Mutations in an antibody Fv designed against a Paenibacillus Spo0E family protein

The target is an aspartyl-phosphate phosphatase Spo0E family protein from Paenibacillus.

Target sequence: MENLNAPKDIHNLNAPEDIHNQIQALLVDLEELRSQMEKLGSELGMLSEEVLEVSQRLDVKINEYILLTKQLKDIKNRLPK

Starting Fv, numbered sequentially along each chain: VH: EVKLLESGPGLVQPSQTLSLTCTVSGFSLTSYGVSWVRQPPGKGLEWIAAIDRDGNTEYNSALKSRLSINRDTSKSQVFLKMNSLQTEDTAIYFCTREFVPGGLDYWGPGTMVTVSS VL: DIQMTQSPPSLSASLGDKVTITCQASQDIDIFLAWYQQKPGKAPRQLIRYASTLLLGTPSRFSGSGSGRDFSFSISNVASEDIASYYCLQEDDLLTFGAGTKLEIK

All structures and effects described here come from comparing computed predictions, not from measurement.

The first candidate has glycine in place of heavy-chain Phe99 and glutamine in place of heavy-chain Tyr106, both in CDR-H3. Relative to the starting template, it probably binds far worse. Phe99 lies against target Leu30, Arg34 and Leu58, while Tyr106 touches and hydrogen-bonds to target Glu38. The variant cannot be placed reliably on the target. Losing two aromatic rings plausibly empties this patch, though their shares cannot be separated.

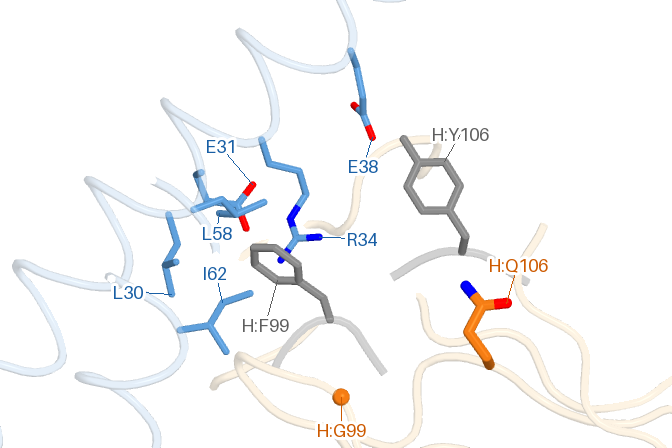
Glycine in place of heavy-chain Phe99 and glutamine in place of Tyr106 near target Leu30, Arg34 and Glu38, with old side chains gray, new ones orange and target residues blue. Each close-up shows one of several predicted models, with close polar atoms joined by dashes; only those that persist from model to model count as bonds in the text.

With phenylalanine in place of heavy-chain Pro101 and glutamine in place of light-chain Phe32, predicted binding is much weaker. In the template, Pro101 of CDR-H3 meets target Tyr65 and Ile66, and Phe32 of CDR-L1 covers target Thr69, Leu72 and Lys73. No dependable binding mode emerges. A bulky ring may not fit the proline's space, or glutamine may be a poor substitute for a broad nonpolar face.

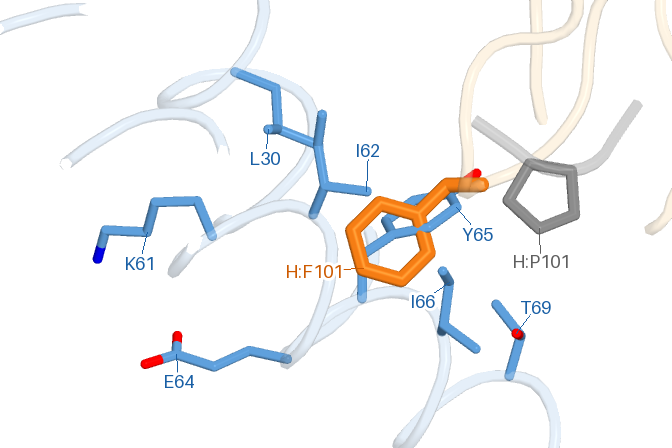
Phenylalanine in place of heavy-chain Pro101, overlaid on the template's pose near target Tyr65 and Ile66.

Carrying leucine in place of light-chain Thr53, the modelled complex appears about as stable as the template. This CDR-L2 position keeps target Leu27 and now reaches Val28. Meanwhile, heavy-chain Tyr32 loses target Ile62 and light-chain Leu55 loses target Leu27, which may offset the added hydrophobic contact. The template stays unchanged.

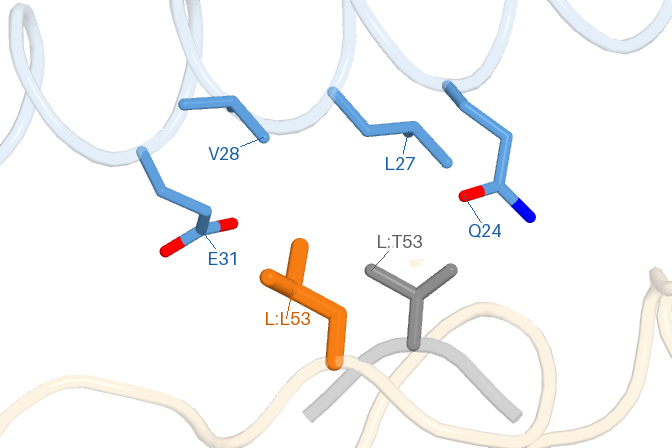
Leucine in place of light-chain Thr53, beside target Leu27 and Val28.

The next candidate has tyrosine in place of heavy-chain Gly26, with phenylalanine, valine and lysine in place of light-chain Arg49, Tyr50 and Leu55. It is predicted to bind about as well, and is not kept. Position 26 in CDR-H1 only grazes target Met46 either way. Framework Arg49 and CDR-L2 Tyr50 both hydrogen-bond to target Tyr65, and Tyr50 also rests on that ring and on target Ile23. Their replacements settle on target Leu27, with the Val50 backbone bonding to target Gln24. Lys55 gives up leucine's contacts with target Leu27 and Glu31 and brings positive charge near target Arg34. Some packing on target Ile62, Ile66 and Lys73 also goes, so gains and losses may cancel.

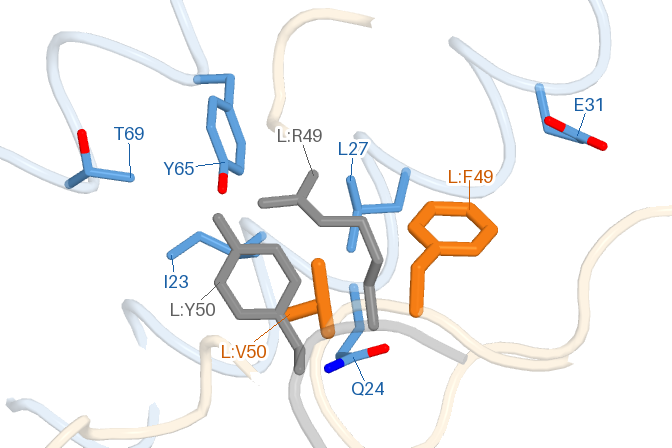
Valine in place of light-chain Tyr50 and phenylalanine in place of Arg49, near target Gln24, Leu27 and Tyr65.

Another candidate puts tyrosine and glutamate in place of heavy-chain Phe99 and Val100, and tyrosine and glutamate in place of light-chain Phe32 and Asp92. For predicted binding, the set is very harmful. It alters both phenylalanine contacts, the packing of Val100 on target Ile62 and Tyr65, and CDR-L3 Asp92, which forms a salt bridge with target Lys76 and a backbone hydrogen bond to Lys73. The new arrangement is too uncertain to read. Burying a carboxylate at position 100 is a plausible cause, but is not tested alone.

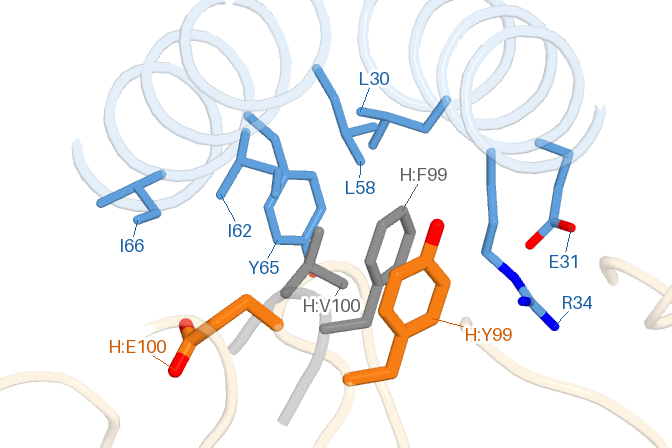
Tyrosine in place of heavy-chain Phe99 and glutamate in place of Val100, near target Leu30, Arg34, Ile62 and Tyr65.

Introduced into CDR-L1, methionine in place of light-chain Asp30 leaves computed affinity roughly conserved. A hydrogen bond to target His20 gives way to packing against target Leu72 and Lys76. The exchange of polar for nonpolar contact seems even, and the template keeps aspartate.

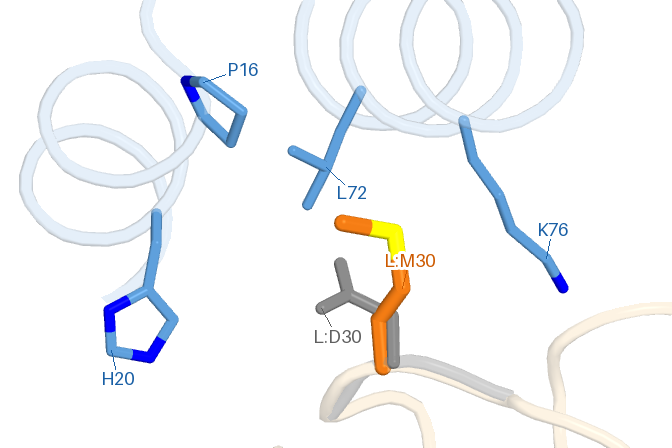
Methionine in place of light-chain Asp30, with target His20, Leu72 and Lys76.

Relative to the template, a candidate with glutamine in place of heavy-chain Phe99 is predicted to bind worse. Glutamine touches and hydrogen-bonds to target Arg34, but lacks the ring's contacts with Leu30 and Leu58. The antibody shifts, gaining contacts with target Leu27, Arg34 and Asp59 while losing others with Ile62 and Asn63. This single mutation suggests that a hydrogen bond cannot repay the lost coverage of the two leucines.

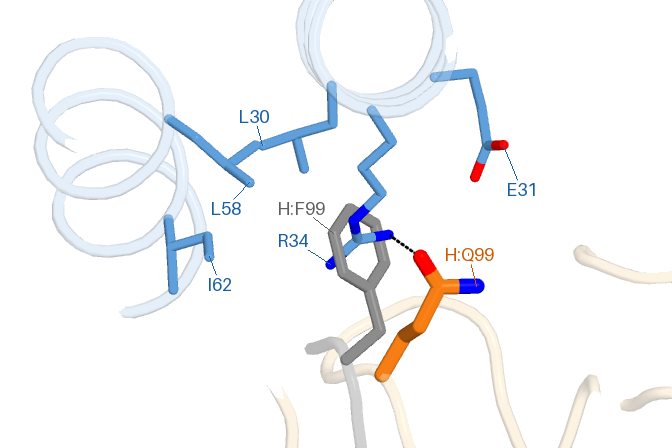
Glutamine in place of heavy-chain Phe99, with target Leu30, Arg34 and Leu58.

With isoleucine in place of heavy-chain Tyr32, the computed complex looks about as stable as the template. The CDR-H1 tyrosine leans on target Ile62, whereas isoleucine finds no lasting partner. That contact therefore seems to contribute little, and the template is unchanged.

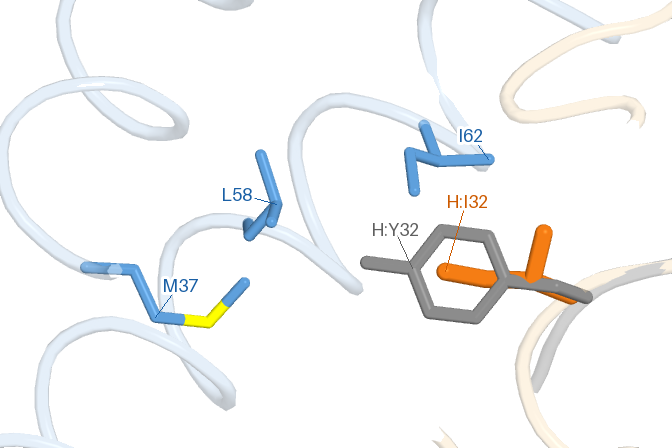
Isoleucine in place of heavy-chain Tyr32, near target Met37, Leu58 and Ile62.

The variant with arginine in place of light-chain Asp30 and histidine in place of light-chain Leu55 is expected to bind far worse. Asp30 bonds to target His20, and Leu55 lies against target Leu27 and Glu31, but their replacements cannot be located with confidence. Position 30 accepts methionine, so losing aspartate is unlikely to be the whole cause. Arginine may be repelled by target Lys73 and Lys76, although the histidine could also be responsible.

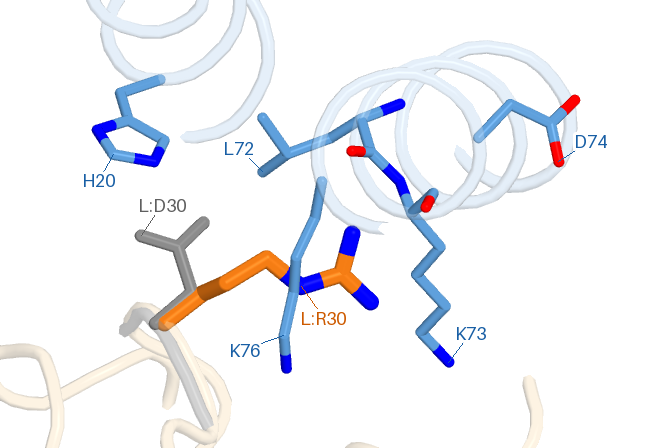
Arginine in place of light-chain Asp30, overlaid on the template's pose near target His20, Lys73 and Lys76.

Next come isoleucine and methionine in place of heavy-chain Val100 and Gly103, with valine and threonine in place of light-chain Asp30 and Ala51. For predicted binding, the combination is beneficial, and it becomes the template. Ile100 keeps target Ile62 and Tyr65 and extends to Leu30. Met103 brushes target Leu27, Glu31 and Arg34, where glycine has no stable contact. Val30 trades the bond to target His20 for packing on Lys76, and position 51 makes no consistent contact before or after. Light-chain Arg49 gains target Leu27, while light-chain Leu56 loses target Glu31. Fuller nonpolar packing may explain the gain, but no one mutation can take the credit.

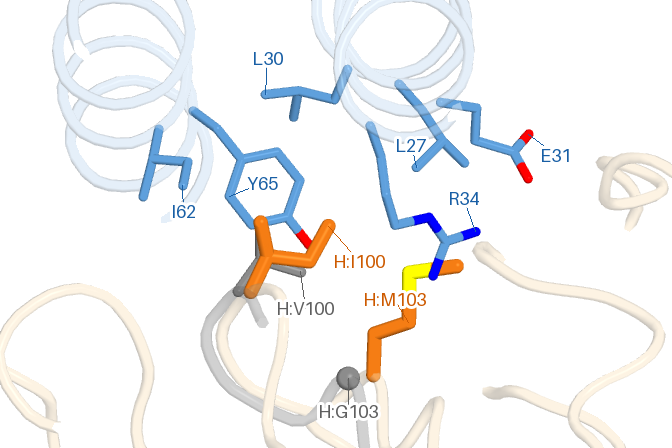
Isoleucine in place of heavy-chain Val100 and methionine in place of Gly103, near target Leu30, Arg34, Ile62 and Tyr65.

Introduced together, leucine in place of light-chain Thr53 and aspartate in place of light-chain Glu91 improve predicted affinity, and both are carried forward. Thr53, which in this template hydrogen-bonds to target Gln24, yields to a leucine resting on target Leu27. Position 91 in CDR-L3 keeps its backbone bond to target Lys73. Light-chain Tyr50 leaves target Tyr65 to bond with His20 and touch Gln24, and heavy-chain Met103 settles against target Arg34. Since leucine alone makes little difference in the starting design, the gain may reflect the aspartate, the changed surroundings or both.

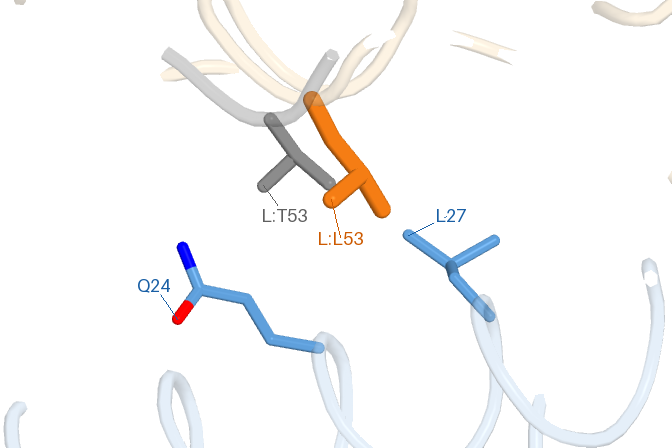
Leucine in place of light-chain Thr53, beside target Gln24 and Leu27.

A further candidate has tyrosine, glutamate and arginine in place of heavy-chain Arg53, Ile100 and Met103, plus phenylalanine in place of light-chain Arg49. Relative to the template, it probably binds far worse, and the prediction settles on no trustworthy arrangement. In the template, Arg53 engages target Asp59, Ile62 and Asn63, and Arg49 contacts target Leu27 and Tyr65. Glutamate would put charge where Ile100 meets target Leu30, Ile62 and Tyr65, while arginine would face a like charge where Met103 meets target Arg34. Either mismatch could matter, but neither is isolated.

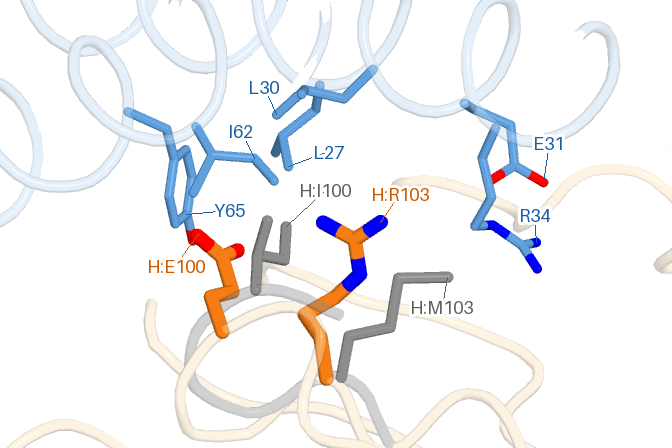
Glutamate in place of heavy-chain Ile100 and arginine in place of Met103, overlaid on the template's pose near target Leu30, Arg34, Ile62 and Tyr65.

With arginine in place of light-chain Ile31, predicted binding is stronger, and the mutation joins the template. Both side chains lie against target His20, so this CDR-L1 contact does not itself explain the gain. The effect may be indirect: light-chain Arg49 moves its hydrogen bond from target Tyr65 to the backbone of target Leu27, and light-chain Leu53 adds contact with target Gln24.

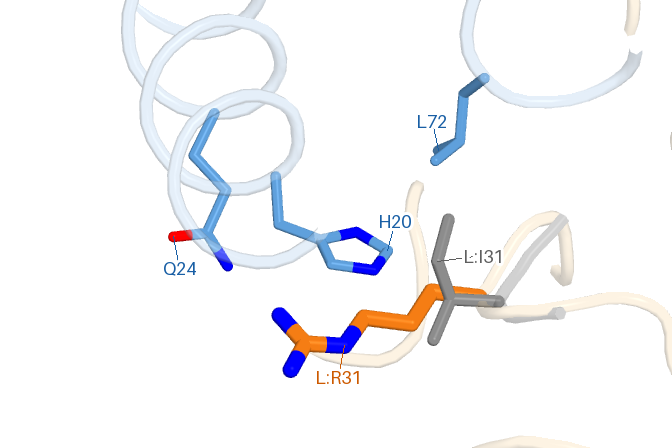
Arginine in place of light-chain Ile31, with target His20, Gln24 and Leu72.

Carrying serine in place of heavy-chain Arg53, the modelled complex appears about as stable as the template, which is retained. The CDR-H2 arginine forms a salt bridge with target Asp59, touches Ile62 and hydrogen-bonds to Asn63. Serine keeps none of this. Those interactions may barely repay the cost of desolvating and ordering a long charged side chain.

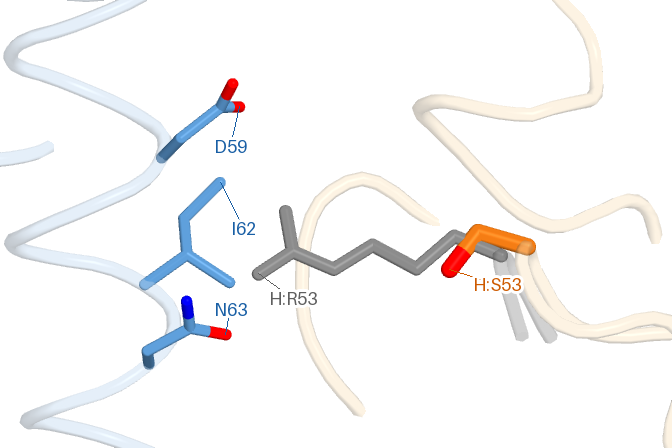
Serine in place of heavy-chain Arg53, near target Asp59, Ile62 and Asn63.

The variant with tyrosine in place of heavy-chain Arg53 is predicted to bind about as well as the template, and is not adopted. Its ring rests on target Ile66 instead of making arginine's contacts. Three very different side chains faring alike suggests a permissive position.

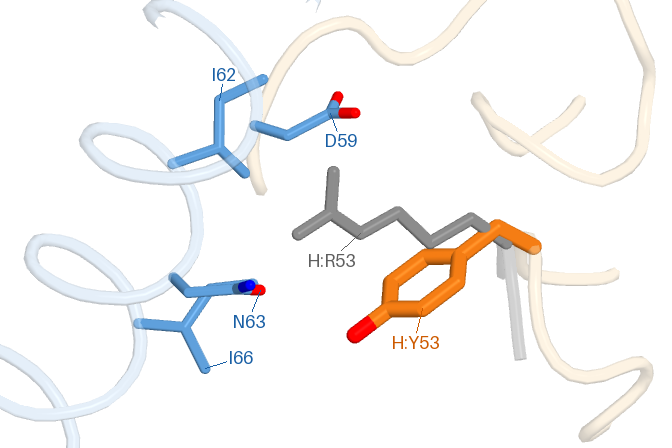
Tyrosine in place of heavy-chain Arg53, near target Asp59, Asn63 and Ile66.

The best design carries heavy-chain Ile100 and Met103 with light-chain Val30, Arg31, Thr51, Leu53 and Asp91. Its interface is modelled confidently, and it is predicted to bind far better than the start.

Final sequence: VH: EVKLLESGPGLVQPSQTLSLTCTVSGFSLTSYGVSWVRQPPGKGLEWIAAIDRDGNTEYNSALKSRLSINRDTSKSQVFLKMNSLQTEDTAIYFCTREFIPGMLDYWGPGTMVTVSS VL: DIQMTQSPPSLSASLGDKVTITCQASQDIVRFLAWYQQKPGKAPRQLIRYTSLLLLGTPSRFSGSGSGRDFSFSISNVASEDIASYYCLQDDDLLTFGAGTKLEIK

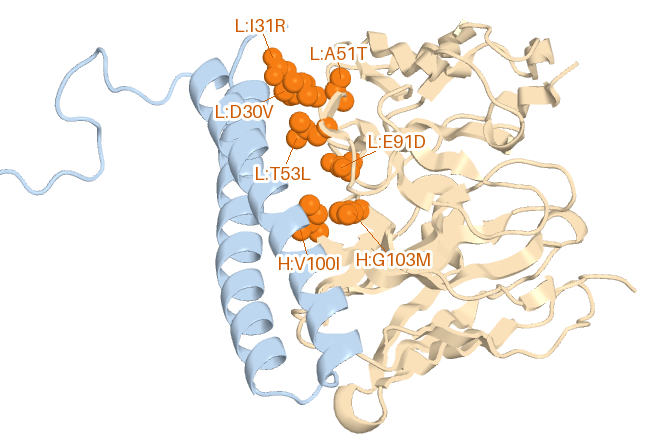
The final complex, with the target pale blue, the binder pale orange and side chains that differ from the start as orange spheres.

Against this target, the predictions favor a nonpolar CDR-H3 over target Leu30, Leu58, Ile62, Tyr65 and Ile66. Heavy-chain Phe99 has the most direct support, while Ile100, Pro101 and Met103 are supported only through combinations. Beside this core, heavy-chain Asp105 and Tyr106 supply polar partners for target Arg34 and Glu38. On the light chain, the predictions favor arginine at 31 near target His20 and, less certainly, phenylalanine at 32 and nonpolar residues at 30 and 53, with Asp92 retained opposite target Lys76. Heavy-chain positions 32 and 53 leave room for variation. The predictions argue against glutamine or glycine at heavy-chain 99, although glycine appears only in a pair. From combined mutations alone, they also caution against glutamate at heavy-chain 100, and against arginine at heavy-chain 103 or light-chain 30, where the target already presents positive charge.